Interviewer: A glutamate on one helix of our target, a DUF2507 domain-containing protein from Lactobacillaceae, meets the CDR2 loop of a nanobody right beside a hydrophobic patch.

The target sequence is: MQDNSEQLYFINSLYRDCILSEILGKDASDILYWAGKRVSRRYDLSDIDDLPEFFRIAQFGQLKLISNRRKTVVFELSGQNVTDRIESSITEFTIESGIIAECIARENKTNAEAVANIDSKRKVVEIVVQYD

The starting nanobody is: EVQLVESGGGLVQPGGSLRLSCAASGFNVGHSTMYWVRQAPGKGLEWVSEITSIGGITKYPDSVKGRFTISRDNAKNTLYLQMNSLRPEDTAVYYCAKIKKSFLGPPKFYRGQGTLVTVSS

Predicted structure:
Amino acid sequence: MQDNSEQLYFINSLYRDCILSEILGKDASDILYWAGKRVSRRYDLSDIDDLPEFFRIAQFGQLKLISNRRKTVVFELSGQNVTDRIESSITEFTIESGIIAECIARENKTNAEAVANIDSKRKVVEIVVQYD
Amino acid sequence: EVQLVESGGGLVQPGGSLRLSCAASGFNVGHSTMYWVRQAPGKGLEWVSEITSIGGITKYPDSVKGRFTISRDNAKNTLYLQMNSLRPEDTAVYYCAKIKKSFLGPPKFYRGQGTLVTVSS
Repeated sequence: MQDNSEQLYFINSLYRDCILSEILGKDASDILYWAGKRVSRRYDLSDIDDLPEFFRIAQFGQLKLISNRRKTVVFELSGQNVTDRIESSITEFTIESGIIAECIARENKTNAEAVANIDSKRKVVEIVVQYD
Repeated sequence: EVQLVESGGGLVQPGGSLRLSCAASGFNVGHSTMYWVRQAPGKGLEWVSEITSIGGITKYPDSVKGRFTISRDNAKNTLYLQMNSLRPEDTAVYYCAKIKKSFLGPPKFYRGQGTLVTVSS
């Protein structure tokens, strides 16, 4: 694959999955979830239609809306970066979850929270958002 | 490619009702915040309704609140505007619209060709 893909993997591995993980310790998931909500506010992500392009440009991956029913919204996150992190046994996808949760909360002016579920066989992440 | 096609306009008397439709293609209307805007002769665009993507929350300016209702049918990928108690001031070309934020450039505004609503005696 191109050198660009190897550099991207290294950058993510170094900064997110090593340095941030070491600094934040056992609280990493909670802190990064909150950081994701801050990212959503900084980039004014208040319409879920804006999320796929943001996720692609920021190299979080390809984001697809799967379902929206009964105050529960399900997204699927996929792509090479997601696959690489899952294959490296990374389970933290809470920045992405926080971004999506805050986007939905702002759009609907309500509380929203998200959890990420890893599908190890398909190498994708299911992000489930519940809002009030 | 995003396409929006409005229909349902016409001539109606004051106090009458009209239902506008907007057929969408190239995206899912249920996944995007959608708007109705209007342009009276010689005037700029005026926002007249909004429906959010996830929660389906509707908003209206005071000028039409209580008289206009935005809705959508996700199975038909179609947006609607029900207009009741129409007034001559509602005479305008009506457009359905969406705004898409771009992180590499300016936001893009999509609308259709519009449908004319004329309210007169």

How should we read what follows?

Designer: Every structure here is computed, and the effect of each substitution is deduced from those predictions rather than measured. Numbering runs sequentially along each chain, with no antibody scheme, which makes that glutamate Glu107.

Interviewer: The first step changes binder Ser53 to Asn, in CDR2. What happens?

Designer: It is predicted to weaken binding sharply. Ser53 hydrogen-bonds to target Glu107 through both its backbone and its hydroxyl. With asparagine, the nanobody has no reliable placement on the target. Asparagine can also donate hydrogen bonds, so I suspect its size or geometry is the problem.

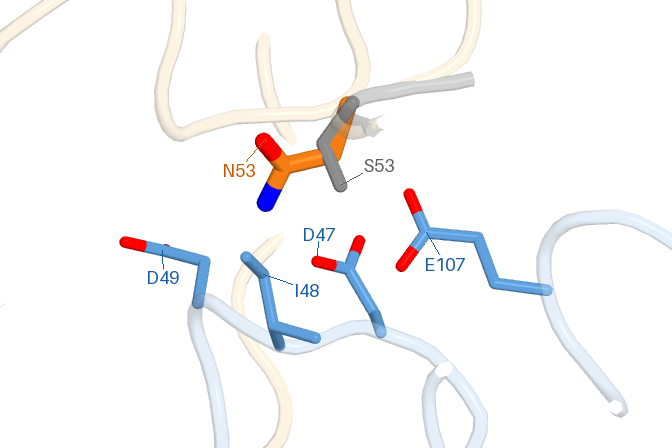
Binder Ser53 to Asn, with the old side chain in gray, the new one in orange, and target Asp47, Ile48, Asp49 and Glu107 in blue. Only one of the repeated predictions is pictured each time, with dashes for its possible hydrogen bonds; only those that persist from model to model count as bonds in the text.

Interviewer: What about Lys100 to Asp, in the binder's CDR3?

Designer: Predicted binding weakens. The lysine forms a salt bridge with target Asp49, while the variant's position is too uncertain for me to describe its contacts. Reversing the charge probably replaces an attraction with a repulsion along this acidic stretch of the target.

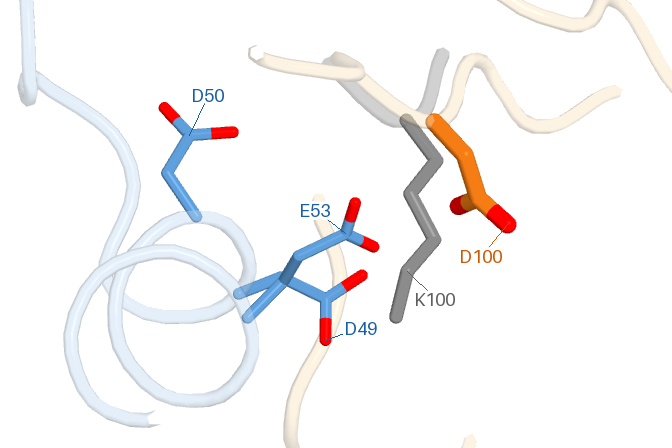
Binder Lys100 to Asp, with target Asp49, Asp50 and Glu53.

Interviewer: And binder Ile54 to Leu, in CDR2?

Designer: Binding is predicted to stay about the same, so the starting design remains the running best. Ile54 nestles against target Ile48, Asn68, Val73, Ile104, Glu107 and Tyr131. Leucine keeps the packing with Ile48, Asn68 and Ile104 but loses a backbone hydrogen bond to Asn68. A hydrophobic side chain of the same size seems to serve this patch adequately.

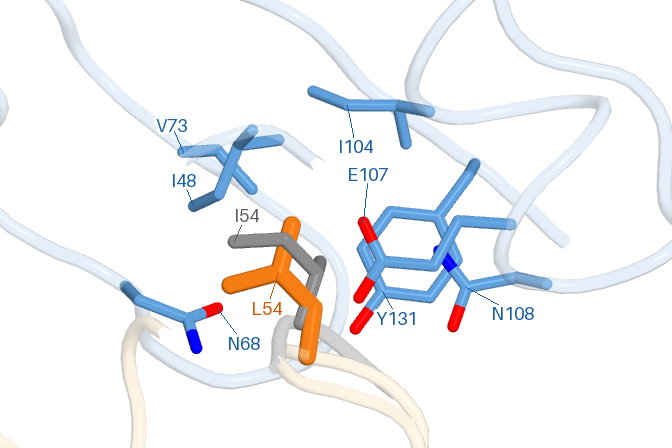
Binder Ile54 to Leu, with target residues including Ile48, Asn68, Val73 and Ile104.

Interviewer: Further along that loop, how does Gly56 to Ala fare?

Designer: It leaves predicted binding essentially unchanged and is not kept. The glycine only grazes target Asn108, and alanine finds no lasting contact, so the added methyl group apparently has little to do.

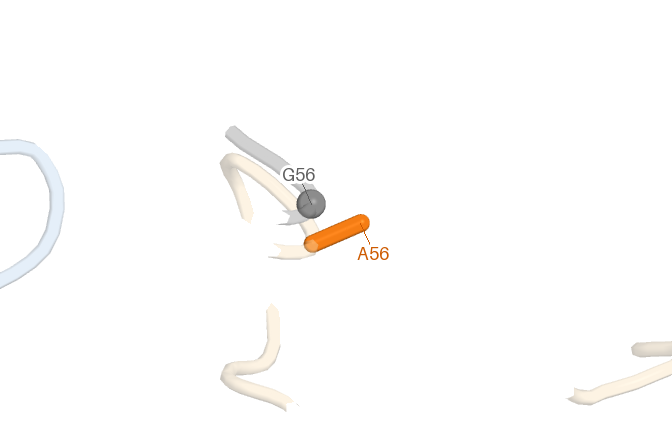
Binder Gly56 to Ala, with no target residue near enough to draw.

Interviewer: What does binder Ile54 to Tyr do?

Designer: That is predicted to weaken binding. Isoleucine lies against target Ile48, Val73 and Ile104, whereas the tyrosine variant gives no trustworthy arrangement of the complex. My inference is that a long, rigid ring with a polar tip suits the patch less well than a compact aliphatic group.

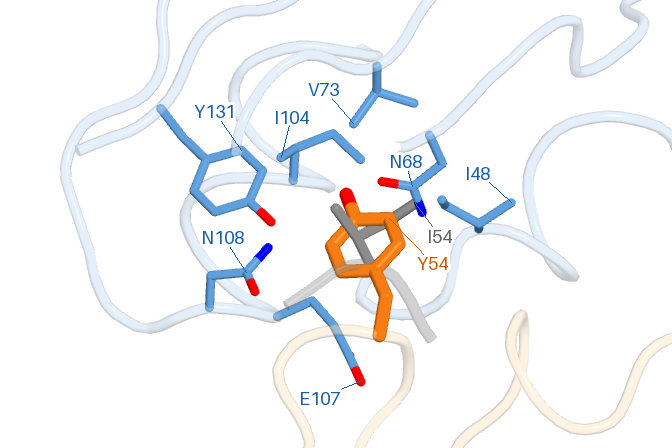
Binder Ile54 to Tyr, with target residues including Ile48, Val73, Ile104 and Tyr131.

Interviewer: In the binder's CDR1, what comes of His31 to Val?

Designer: Weaker binding is expected. The histidine rests on target Leu65, in a strand, and with valine the binding geometry becomes uncertain. Valine might seem a natural partner for leucine, but it may lack the reach or flat shape of the histidine ring.

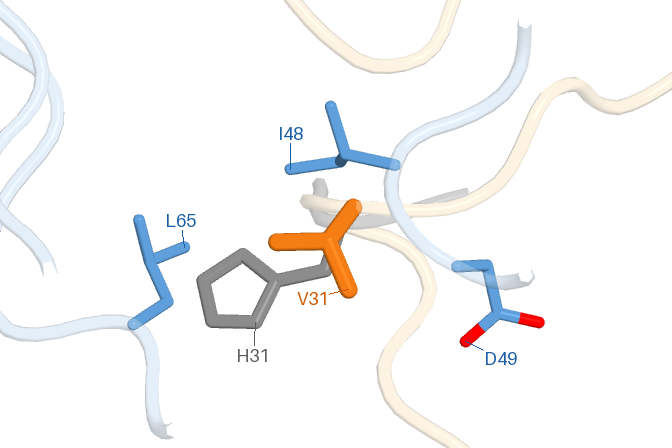
Binder His31 to Val, with target Ile48, Asp49 and Leu65.

Interviewer: And binder Gly56 to Ser?

Designer: Predicted binding hardly moves, and the glycine stays. Its faint touch on target Asn108 gives way to no consistent contact with serine. Together with the alanine result, this suggests a peripheral position that tolerates small side chains.

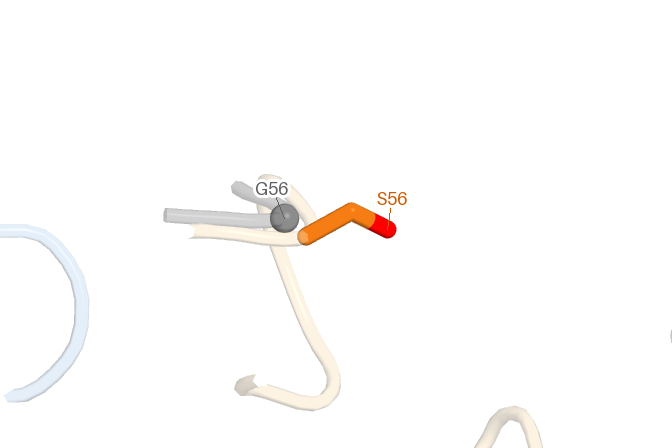
Binder Gly56 to Ser, with no target residue within drawing distance.

Interviewer: What about Thr33 to Val, in the binder's CDR1?

Designer: This is predicted to strengthen binding, and Val33 enters the running best. Threonine hydrogen-bonds to target Asp47 through both backbone and side chain. Valine, with a methyl in place of the hydroxyl, keeps the backbone bond and fits against target Asp47 and Glu107. Elsewhere, binder Lys100 gains a hydrogen bond to the backbone of target Asp49, and binder Phe103 trades contact with target Asp50 for target Ile57. Close packing may be worth more here than the hydroxyl's bond, even between acidic residues.

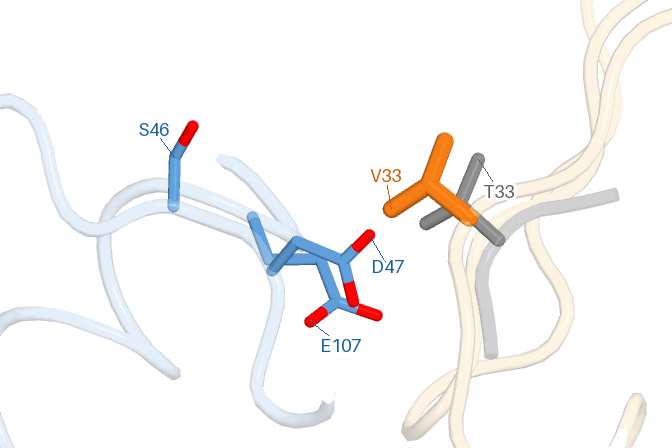
Binder Thr33 to Val, with target Ser46, Asp47 and Glu107.

Interviewer: On that background, what does binder Gly55 to Asn do in CDR2?

Designer: It strengthens predicted binding and is carried forward with Val33. Glycine offers only a backbone hydrogen bond to target Asn108. Asparagine retains it, lies against Asn108 and hydrogen-bonds to that residue's backbone, which plausibly anchors the loop more firmly. Its neighbours adjust too. Binder Ser53 now touches target Ile48, while binder Ile54 gains contact with target Asn108 but loses its contact with Ile104 and its backbone bond to Glu107.

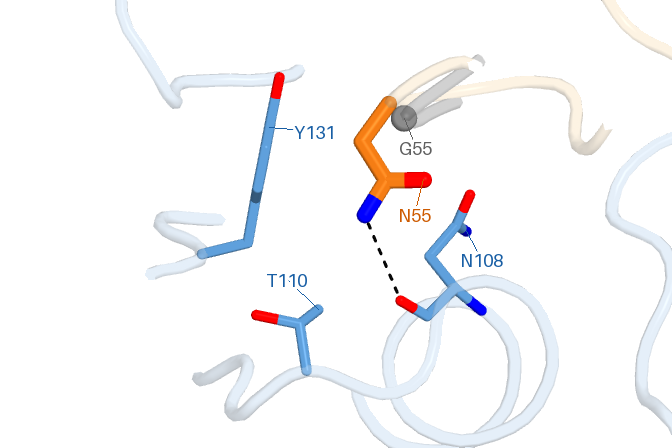
Binder Gly55 to Asn, with target Asn108, Thr110 and Tyr131.

Interviewer: In the same binder loop, how does Ile57 to Leu turn out?

Designer: Binding is predicted to strengthen, so the running best now carries Val33, Asn55 and Leu57. Going into this step, the isoleucine contacts target Asn108 and Lys109. Leucine touches only Lys109, and binder Ile54 regains target Ile104. Moving the side chain's branch point may let the loop settle better, although the contacts alone do not clearly explain the gain.

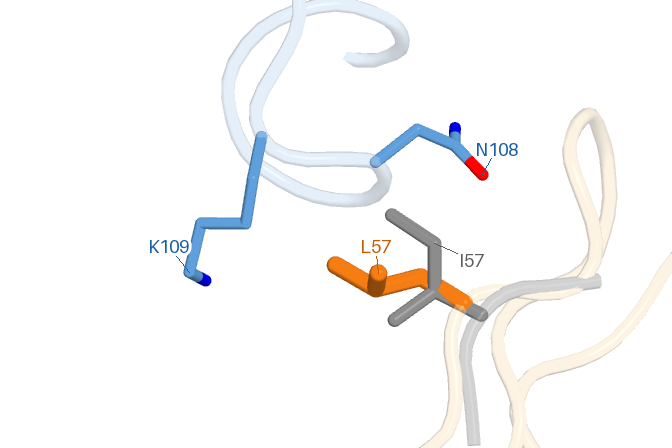
Binder Ile57 to Leu, with target Asn108 and Lys109.

Interviewer: What happens with binder Ser53 to Arg?

Designer: It is predicted to weaken binding greatly. Serine sits against target Ile48 while hydrogen-bonding to Glu107, and the arginine variant cannot be placed with any assurance. A positive charge looks attractive near a glutamate, but there is probably too little room for so long a side chain.

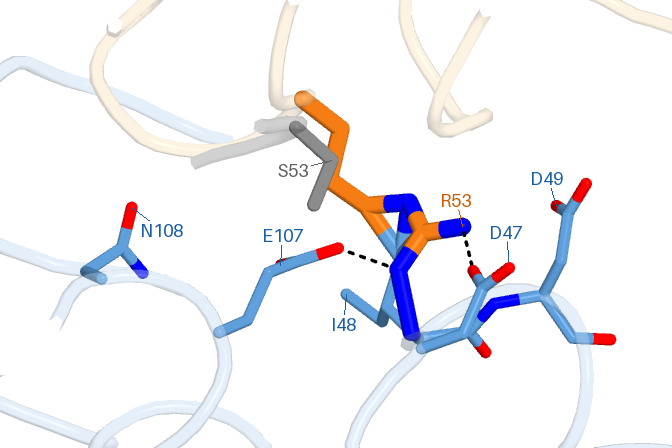
Binder Ser53 to Arg, with target Asp47, Ile48, Asp49, Glu107 and Asn108.

Interviewer: And binder Ile54 to Phe?

Designer: Predicted binding is much weaker. The ring keeps the isoleucine's packing partners and even reaches target Leu65, but the backbone hydrogen bonds to target Asn68 and Asn108 disappear. Binder His31 also loses its backbone bond with target Asp49, and binder Ser53 leaves target Ile48. It looks as though fitting the ring displaces the surrounding backbone, at a cost the extra packing cannot repay.

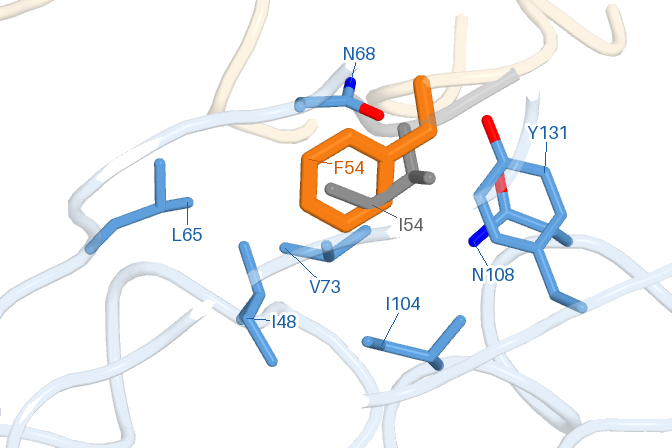
Binder Ile54 to Phe, with target residues including Ile48, Leu65, Asn68 and Asn108.

Interviewer: How about binder Ser53 to His?

Designer: A large weakening of binding is predicted. Serine's hydrogen bonds to target Glu107 belong to a well-defined interface, and no dependable one emerges with histidine. Asparagine, arginine and histidine differ in chemistry but are all larger than serine, which points to limited space.

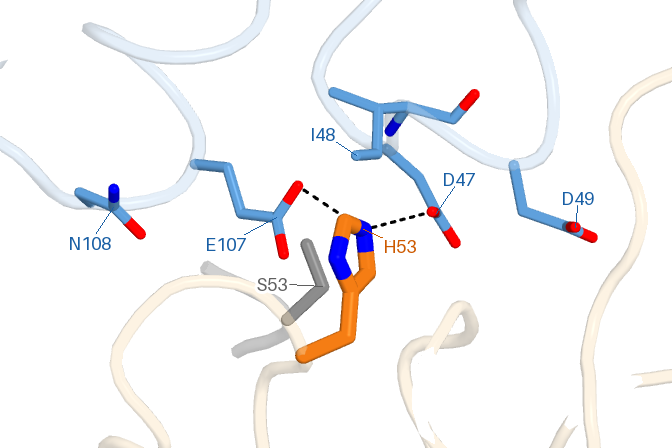
Binder Ser53 to His, with target Asp47, Ile48, Asp49, Glu107 and Asn108.

Interviewer: In the binder's CDR3, what is the effect of Phe103 to Tyr?

Designer: It is expected to weaken binding. Phenylalanine lies among target Leu45, Glu53, Phe54 and Ile57. Tyrosine holds on to Leu45 and Phe54 and picks up target Tyr43, but loses Glu53 and Ile57. The hydroxyl may be awkward to bury in this largely nonpolar spot, nudging the ring into a less favorable position.

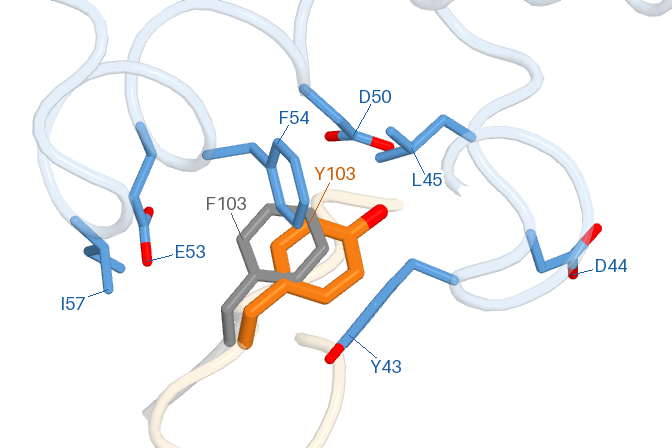
Binder Phe103 to Tyr, with target residues including Tyr43, Leu45, Glu53, Phe54 and Ile57.

Interviewer: And next door in the binder, Leu104 to Val?

Designer: No appreciable change in binding is predicted, and leucine is retained. It reaches target Ile57, whereas the shorter valine makes no persistent contact. That interaction therefore seems to contribute little.

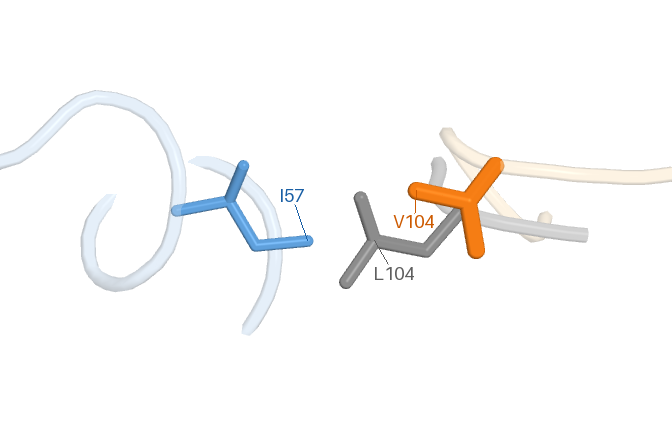
Binder Leu104 to Val, with target Ile57.

Interviewer: What does binder Ile54 to Ala give?

Designer: Weaker predicted binding. Alanine preserves the backbone hydrogen bonds to target Asn68 and Asn108 and adds one to Tyr131, which it still touches. However, it no longer packs against target Ile48, Val73, Ile104 or Asn108. A methyl group probably leaves the hydrophobic patch underfilled, even with the backbone well anchored.

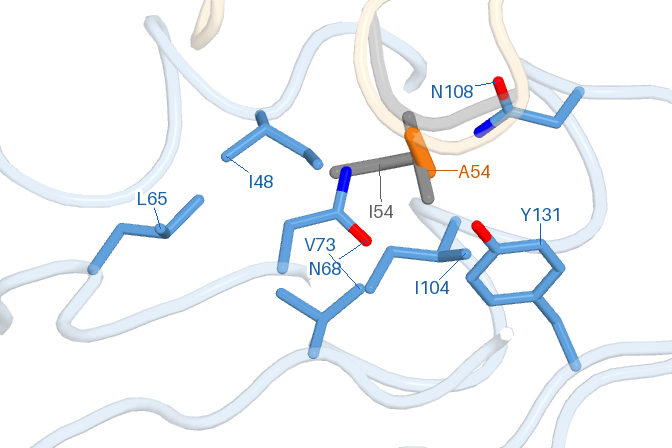
Binder Ile54 to Ala, with target residues including Ile48, Val73, Ile104 and Tyr131.

Interviewer: And binder Ile54 to His?

Designer: Binding is predicted to weaken severely. The variant has no credible bound arrangement to compare with isoleucine's fit against target Ile48, Val73 and Ile104. A polar ring is likely a poor match for those side chains in both shape and chemistry.

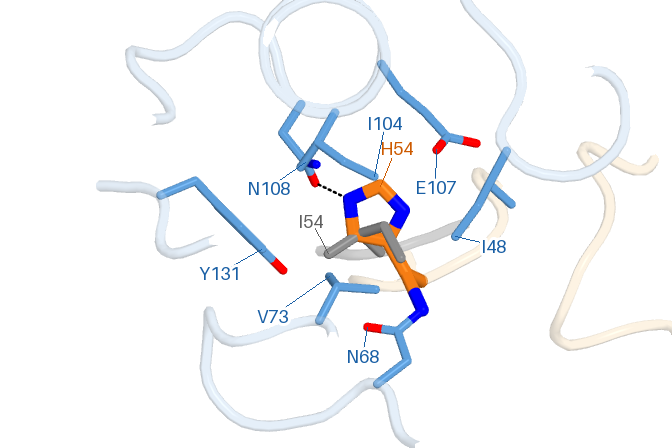
Binder Ile54 to His, with target residues including Ile48, Asn68, Val73 and Ile104.

Interviewer: What about binder Ile54 to Trp?

Designer: That is also predicted to weaken binding greatly, so isoleucine stays. Where the variant would sit is unresolved. Tryptophan is presumably too bulky to cover the patch while preserving isoleucine's backbone bonds to target Asn68 and Asn108, in keeping with the other rings at this position.

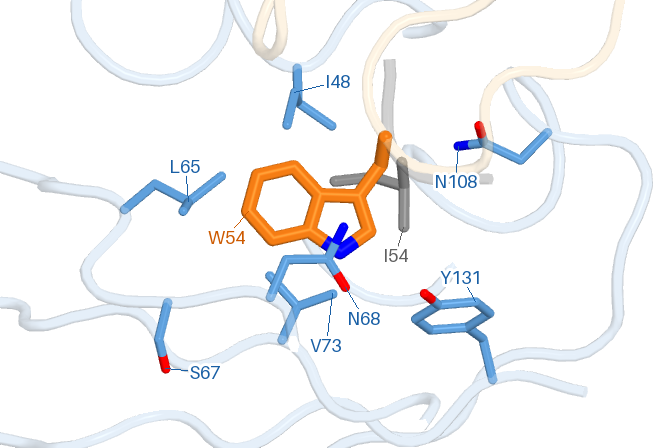
Binder Ile54 to Trp, laid onto the earlier design's pose, with target residues including Ile48, Leu65, Asn68 and Tyr131.

Interviewer: Which design comes out best overall?

Designer: The one combining Thr33 to Val, Gly55 to Asn and Ile57 to Leu. It is predicted to bind far more strongly than the starting nanobody, and its interface is modelled with confidence.

Its sequence is: EVQLVESGGGLVQPGGSLRLSCAASGFNVGHSVMYWVRQAPGKGLEWVSEITSINGLTKYPDSVKGRFTISRDNAKNTLYLQMNSLRPEDTAVYYCAKIKKSFLGPPKFYRGQGTLVTVSS

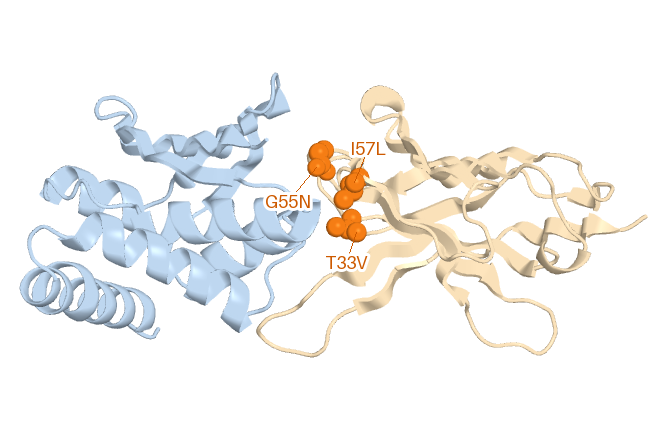
The whole final complex, with the target in pale blue, the binder in pale orange and the side chains that differ from the start as orange spheres.

Interviewer: So what does this target want from a binder?

Designer: The predictions favor a closely fitted CDR2. Binder position 53 does best with a small serine that hydrogen-bonds to target Glu107. Position 54 calls for a medium aliphatic side chain, isoleucine or leucine, on the patch around target Ile48 and Ile104. Asparagine at 55 engages target Asn108, and leucine at 57 rests against target Lys109.

In CDR1, they favor histidine at 31 against target Leu65 and valine at 33 against target Asp47 and Glu107. In CDR3, they favor phenylalanine at 103 against target Leu45 and Phe54, and lysine at 100 paired with target Asp49. Binder Lys98 and Lys101 also form salt bridges, with target Asp49 and Asp44 respectively, though no step tests them. Binder positions 56 and 104 appear tolerant of modest changes.

On the binder, the predictions argue against larger residues at 53, rings or alanine at 54, valine at 31, a negative charge at 100 and a hydroxyl on the ring at 103.